Scientist: The target is stromal cell-derived factor 2-like protein 1.

Target sequence: MWSAGSGRAAGPALLGILLALSLSGGRAAKSDAGLVTCGSVLKLFNTQHRVRLHSHDIKYGSGSGQQSVTGVEASDDANSYWRIRGGTEGECPRGSPVRCGQAVRLTHVLTGKNLHTHHFPSPLTNNQEVSAFGEDGEGDDLDLWTVRCSGQHWEREAAVRFQHVGTSVFLSVTGEQYGSPIRGQHEVHGMASASAHNKWKAMEGIFIKPSPEAPGGHDEL

Starting minibinder: MTRYENLKMQSLIALQLVIDGAPESMKAGLRNFKEKLSMAFDEVIAKYGKSGLLLDEIMAKALQRAKDKYGVDADSFDIEFVDSDN

The predicted pose of the binder on its target:
Amino acid sequence: MWSAGSGRAAGPALLGILLALSLSGGRAAKSDAGLVTCGSVLKLFNTQHRVRLHSHDIKYGSGSGQQSVTGVEASDDANSYWRIRGGTEGECPRGSPVRCGQAVRLTHVLTGKNLHTHHFPSPLTNNQEVSAFGEDGEGDDLDLWTVRCSGQHWEREAAVRFQHVGTSVFLSVTGEQYGSPIRGQHEVHGMASASAHNKWKAMEGIFIKPSPEAPGGHDEL
Amino acid sequence: MTRYENLKMQSLIALQLVIDGAPESMKAGLRNFKEKLSMAFDEVIAKYGKSGLLLDEIMAKALQRAKDKYGVDADSFDIEFVDSDN
């Protein structure tokens, strides 16, 4: 849990007042909403099912045989940390705000494998299997995900979707839960249509503060 | 393990992961920050462990203590620790 030192340094009473005004005015917190940046290490929260994206070294017994990716209800799970990266290091320099429409890799930090999907059936729902693949952050083209959001940048207070570049499915949770040995974890899978099942928020973590535009980004046009 | 000790563990895990992805020139400073933050957490938990303070408050105290006692500051590395509000 990391709430200290955030750029939202308004006093408690001011934050309470702003919350009330936000409910009445649809007010995006302009100056301190917080952008999600390259290099940030964070948990990804499915807003419909209230689970965080999780993985660890348990492989699927079917489909790809790759490392499983699931949703967990616990907020204090070290296996829910993902690092935001580009296709190459130069495509997402540290501190660069992630743009809506930008392709990213999501690296499971404790295992070094990337969020990945291919045309395999998922175990519980027969949707598209989502797995973790690769070694030390190195994977293949099936670990690229487009961040879908409105506006220009991925903001911490907004839900976004992750659409797989290679297969166009959206990272989704629909409520089905595993039994043993991972009882209570939710199946995570790819689905073809945008819906409430595929909305995700950046939550707990260590965010790299936005920096002046770094060389080598797509912004060099 | 207490909620406060779990907060410490999760914070240091996330910080190590940020260190691993940081430019080489920043890594020594960040490792020192992690070490001093760990010490600051221990001192804050020892002092406030039975206080009933919120996790956000314990985090704020640990970061402030790292700055005040050990001279290390998250702002020096352009990082922000963010806790859940759900």
């Amino acid at each position: 849990m990391w709430s200290a030192g955030s750029g939202r340094a308004a006093g408690p009473a001011l934050l309470g007042i702003l919350l009330a005004l936000s409910l009445s005015g649809g007010r995006a917190a302009k100056s301190d909403a917080g952008l999600v940046t390259c290099g940030s290490v964070l948990k990804l929260f499915n807003t419909q099912h209230r689970v965080r994206l999780h993985s660890h070294d348990i492989k699927y017994g079917s489909g790809s045989g790759q490392q499983s990716v699931t949703g967990v209800e616990a907020s204090d799970d070290a296996n829910s940390y993902w690092r935001i990266r580009g296709g190459t290091e130069g495509e997402c320099p540290r501190g660069s705000p992630v743009r809506c429409g930008q392709a990213v890799r999501l690296t499971h930090v404790l295992t070094g494998k990337n969020l990945h999907t291919h045309h395999f059936p998922s175990p519980l729902t027969n949707n598209q299997e989502v797995s973790a693949f690769g070694e030390d952050g190195e994977g293949d083209d099936l670990d690229l995900w487009t961040v879908r959001c409105s506006g220009q940048h991925w903001e911490r207070e907004a839900a976004v979707r992750f659409q797989h570049v290679g297969t166009s499915v959206f990272l989704s949770v629909t409520g089905e839960q595993y039994g043993s040995p991972i009882r209570g974890q939710h199946e995570v899978h790819g689905m073809a249509s945008a819906s409430a099942h595929n909305k995700w928020k950046a939550m707990e973590g260590i965010f790299i503060k936005p920096s002046p535009e770094a060389p080598g980004g797509h912004d060099e046009l | 393990m207490t909620r406060y000790e779990n907060l410490k563990m999760q914070s240091l895990i996330a910080l190590q992961l940020v260190i691993d992805g940081a430019p080489e020139s920043m890594k020594a400073g960040l490792r020192n920050f992690k070490e001093k933050l760990s010490m600051a957490f221990d001192e804050v938990i020892a002092k406030y462990g039975k206080s009933g303070l919120l996790l956000d408050e314990i985090m704020a105290k640990a970061l402030q203590r790292a700055k005040d006692k050990y001279g290390v500051d998250a702002d020096s590395f352009d990082i922000e620790f963010v806790d859940s509000d759900n």

Colleague: All structures and outcomes here are computed predictions, and none is confirmed by experiment.

Scientist: With the starting binder as the template, what comes of aspartate in place of Ile79, tyrosine in place of Glu80 and phenylalanine in place of Val82?

Colleague: Predicted binding is greatly reduced. In the template's strand, Ile79 rests against target Ile206, Glu80 forms a salt bridge with target Arg156, and Glu80 and Val82 pair with the target's backbone. The variant cannot be placed reliably, so which edit matters is unclear.

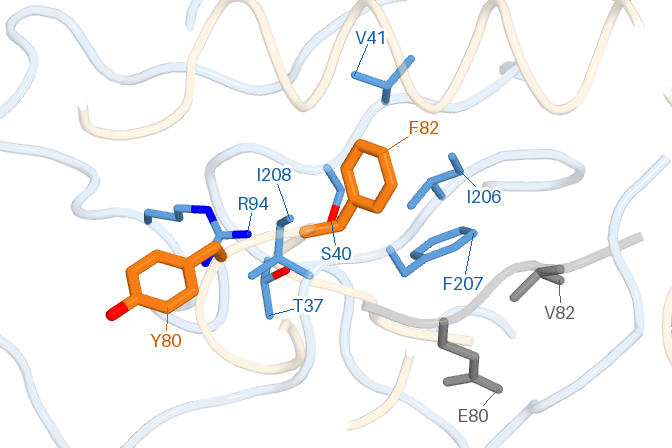
Phenylalanine at 82 and tyrosine at 80, overlaid on the template's pose near target Ile206 and Phe207, with old side chains gray, new ones orange and target residues blue. Only one of the repeated predictions is pictured each time, with dashes for its possible hydrogen bonds; the text counts only contacts that most of the models share.

Scientist: What about proline in place of Ala14, leucine in place of Met59 and asparagine in place of Asp78?

Colleague: Predicted binding is essentially unchanged, though the pose shifts. In the first helix, proline keeps alanine's contacts with target Tyr81 and Ile206. Loop residue 78 still bonds to target Lys209 through the backbone, and position 59 makes no lasting contact. The template stays.

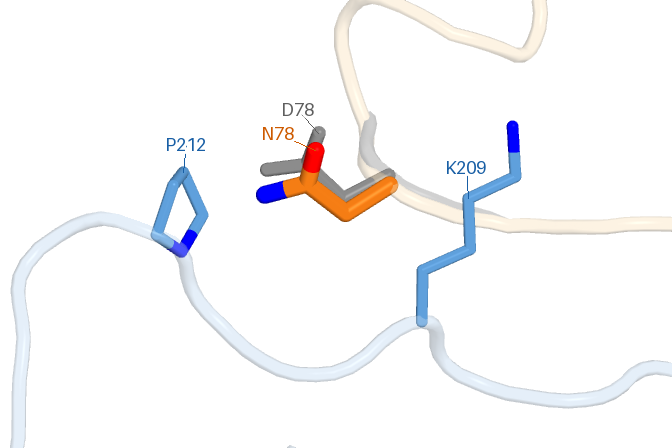
Asparagine in place of Asp78, with target Lys209 and Pro212.

Scientist: And tyrosine in place of Asp78, with isoleucine in place of both Glu80 and Val82?

Colleague: That is computed to be strongly unfavorable. These positions normally make backbone hydrogen bonds to target Lys209, Phe207 and Gly205. Isoleucine cannot replace glutamate's salt bridge, but without a dependable pose that explanation is tentative.

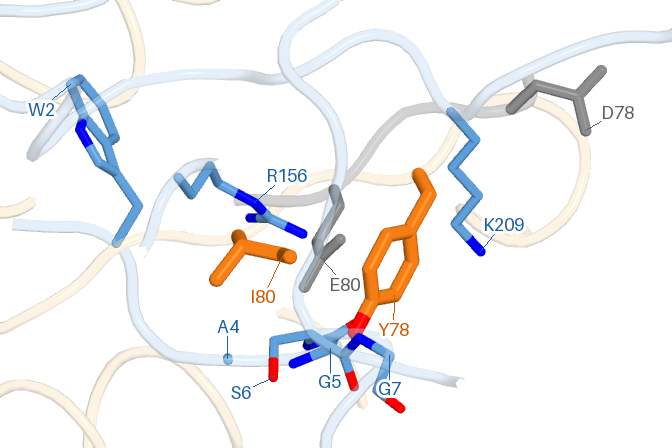
Tyrosine at 78 and isoleucine at 80, overlaid on the template's pose near target Arg156 and Lys209.

Scientist: How about tryptophan in place of Gln10, glutamine in place of Gly21 and arginine in place of Asp56?

Colleague: The variant is computed to be about neutral. In a shifted pose, tryptophan gives up glutamine's hydrogen bonds and lies against target Ala78 and Tyr81, while binder Gln21 reaches target Arg83. Added packing may offset the lost bonds. Position 56 has no steady partner.

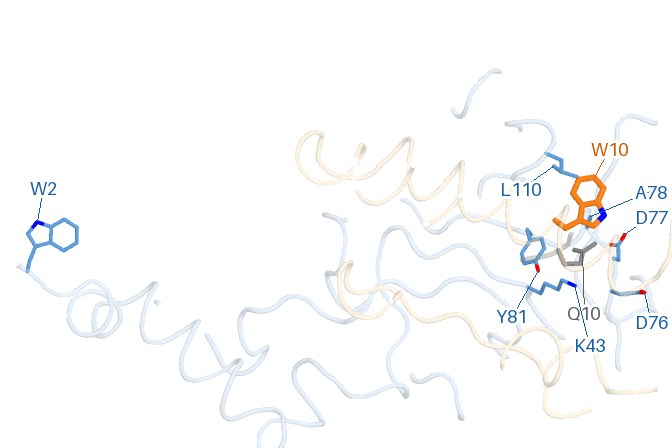
Tryptophan in place of Gln10, with target Asp76, Ala78 and Tyr81.

Scientist: What follows from arginine in place of Leu63, isoleucine in place of Phe81 and alanine in place of Asp83?

Colleague: Predicted binding stays about level, in a different pose. Position 63, in the third helix, trades target Ala4 for Ala20 and Leu23. Isoleucine preserves the nonpolar contact with target Ile206, which may suffice, and residue 83 still only grazes the target.

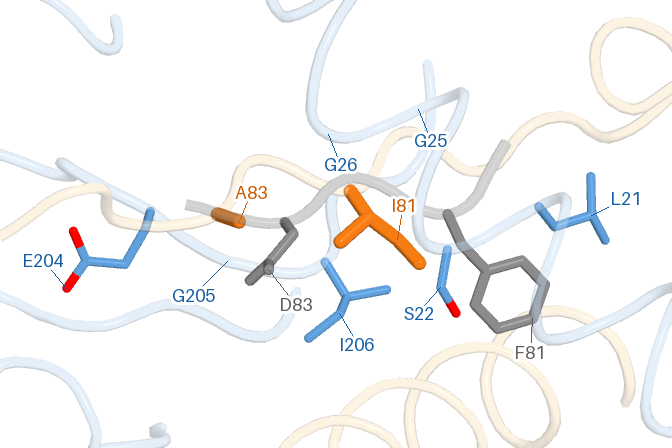
Isoleucine at 81 and alanine at 83 near target Glu204 and Ile206, with the old binder overlaid on the new pose.

Scientist: And valine in place of Ala60, aspartate in place of Glu80 and isoleucine in place of Phe81?

Colleague: Predicted binding is reduced. The salt bridge to target Arg156 and the contact with target Ile206 both survive, and position 60 has no steady partner. The pose shifts, but the contacts offer no clear explanation.

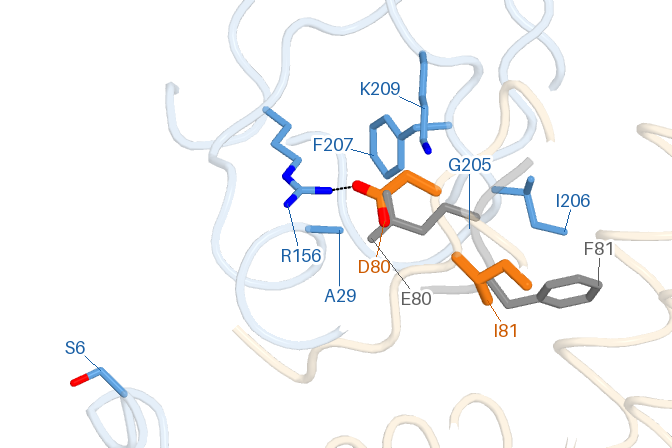
Aspartate at 80 and isoleucine at 81, with target Arg156, Ile206 and Phe207.

Scientist: What does arginine in place of Ile79 do alone?

Colleague: It is computed to be highly unfavorable, and no reliable pose emerges. Isoleucine lay against target Ile206. Together with the aspartate variant, this suggests that the nonpolar contact tolerates charge poorly.

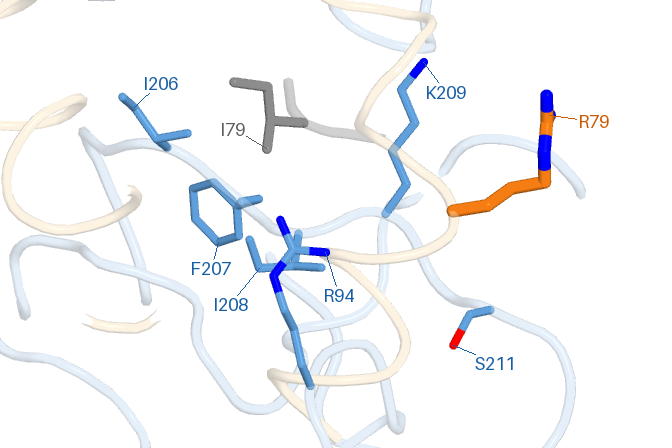
Arginine in place of Ile79, overlaid on the template's pose near target Arg94, Ile206 and Ile208.

Scientist: What about glutamine in place of Pro23, threonine in place of Glu80 and aspartate in place of Val82?

Colleague: Predicted binding is sharply reduced. Loop position 23 loses target Arg94. Threonine only hydrogen-bonds to target Arg156, and aspartate takes over the salt bridge. That puts a charge against the ring of target Phe207, a possible cost.

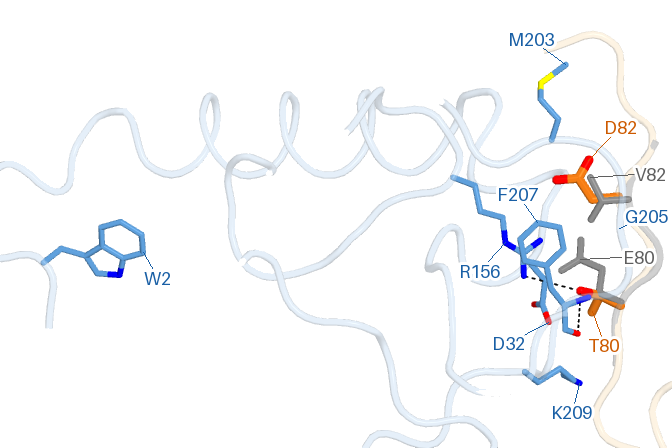
Threonine at 80 and aspartate at 82, with target Arg156 and Phe207.

Scientist: And leucine in place of Gln10, with tyrosine in place of both Met59 and Glu80?

Colleague: This combination is computed to be unfavorable. Position 10 loses its hydrogen bonds, and position 59 still has no lasting contact. Binder Tyr80 keeps the backbone pairing and leans on target Phe207 and Lys209, but the salt bridge is gone. The new packing apparently cannot repay the polar losses.

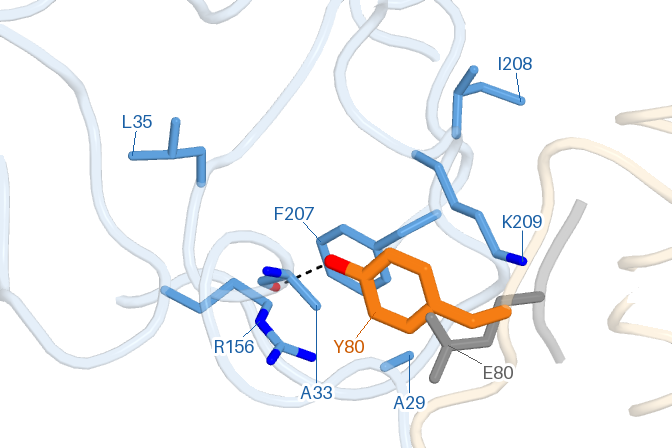
Tyrosine in place of Glu80, with target Arg156, Phe207 and Lys209.

Scientist: How does valine in place of Asp83 fare?

Colleague: Predicted binding is improved, and this variant becomes the template. Either residue in this loop only brushes target Glu204, so the contacts explain little. Removing a negative charge near glutamate might help, although the variant containing alanine here was neutral. The gain comes despite binder Ser84 losing its hydrogen bond to target Arg52.

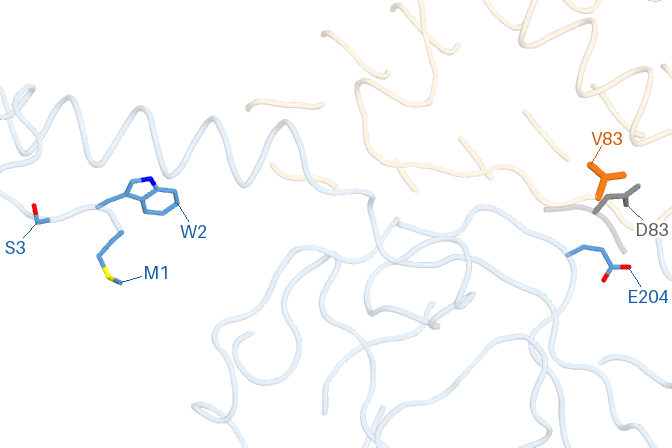
Valine in place of Asp83, with target Trp2 and Glu204.

Scientist: On that template, what about glutamate in place of Asn6, isoleucine in place of Phe77 and serine in place of Glu80?

Colleague: Predicted binding is greatly reduced. Asn6, in the first helix, hydrogen-bonded to target Asp76, whereas glutamate brings a like charge close and probably repels it. Serine loses the salt bridge to target Arg156, and position 77 its faint contact with target Arg94.

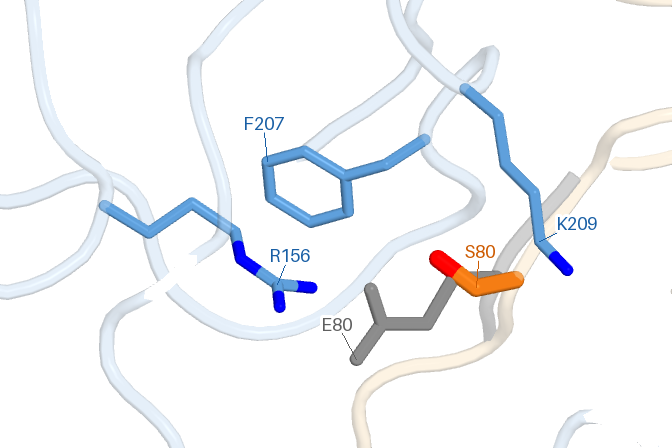
Serine in place of Glu80 near target Arg156 and Phe207, with the old binder overlaid on the new pose.

Scientist: And alanine in place of both Pro23 and Val82, with threonine in place of Glu80?

Colleague: The set is computed to be unfavorable. The strand's backbone bonds persist, but position 23 lets go of target Arg94 and position 80 of target Arg156. Backbone pairing seems to need side-chain support.

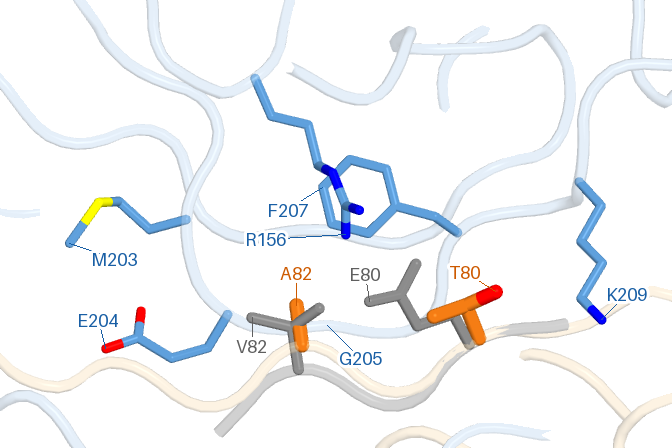
Alanine at 82 and threonine at 80, with target Arg156, Gly205 and Phe207.

Scientist: What comes of glycine in place of Leu17, isoleucine in place of Val18 and leucine in place of Met59?

Colleague: Predicted binding is greatly improved, and all three edits join the template. In the first helix, isoleucine keeps valine's contacts with target Val41 and Ile206 and adds Ser40 and Ile208, plausibly filling this largely nonpolar patch better. Glycine gives up leucine's packing against target Val109 and a backbone bond to target Arg83. Binder Phe77 gains a backbone bond to target Arg94, while position 59 still lacks a steady partner. No single edit can be credited.

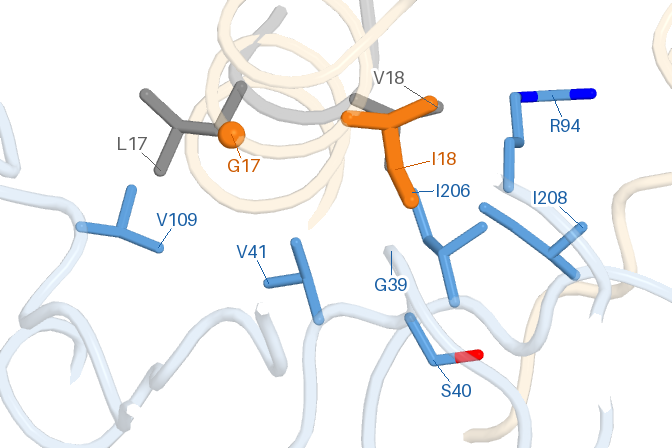
Isoleucine at 18 and glycine at 17, with target Val41, Val109, Ile206 and Ile208.

Scientist: What about leucine in place of Ser84?

Colleague: Predicted binding is about unchanged, so the template keeps serine. This loop position exchanges a hydrogen bond to target Glu204 for added packing against target Met203, apparently an even trade.

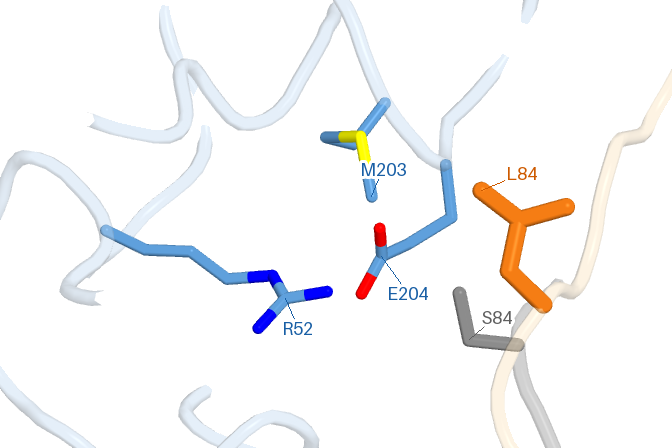
Leucine in place of Ser84, with target Met203 and Glu204.

Scientist: And lysine in place of Ser84?

Colleague: That is computed to be roughly neutral, and serine stays. Lysine forms a salt bridge with target Glu157 but drops the hydrogen bond to target Glu204, and binder Gln10 loses one to target Tyr81. Gains and losses may cancel.

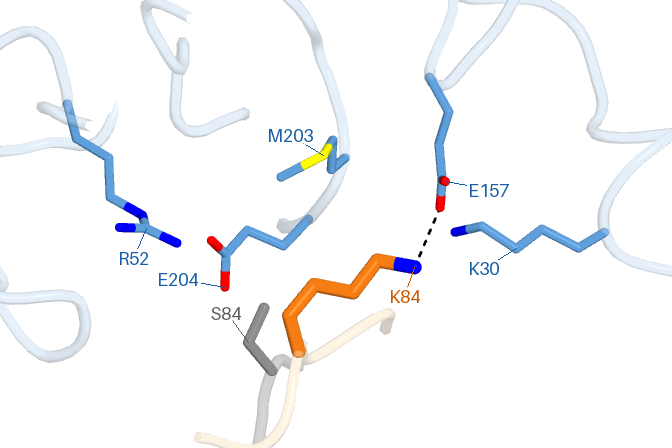
Lysine in place of Ser84, with target Glu157, Met203 and Glu204.

Scientist: Which design comes out best overall?

Colleague: The one carrying Gly17, Ile18, Leu59 and Val83, with predicted binding far better than the start's and a confidently modelled interface.

Its sequence: MTRYENLKMQSLIALQGIIDGAPESMKAGLRNFKEKLSMAFDEVIAKYGKSGLLLDEILAKALQRAKDKYGVDADSFDIEFVVSDN

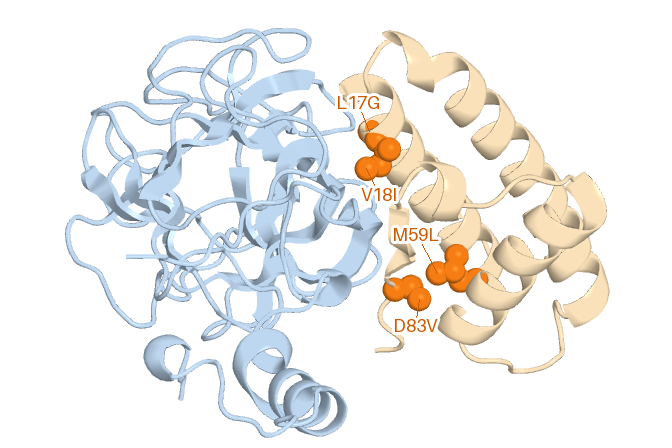
The whole final complex, with the target pale blue, the binder pale orange and side chains that differ from the start as orange spheres.

Scientist: So what does this target want from a binder?

Colleague: The predictions favor a strand and adjoining loop that pair with the backbone of target Gly205, Phe207 and Lys209. Nonpolar binder residues at 14, 15, 18, 79 and 81 surround target Ile206, with isoleucine at 18 and 79 in the best design, while binder Val82 covers target Phe207 and binder Pro23 meets target Arg94.

Around that core, they favor matched polar partners: binder Glu80 with target Arg156, binder Asp75 with target Lys209, and binder Asn6 and Gln10 with target Asp76. Valine is preferred to aspartate at 83, and position 84 accepts serine, leucine or lysine.

They argue against charge at binder position 79 and, less directly, acidic residues at 6 or 82. Every variant replacing Glu80 has reduced predicted binding, so glutamate is the safer choice there, although it is never edited alone.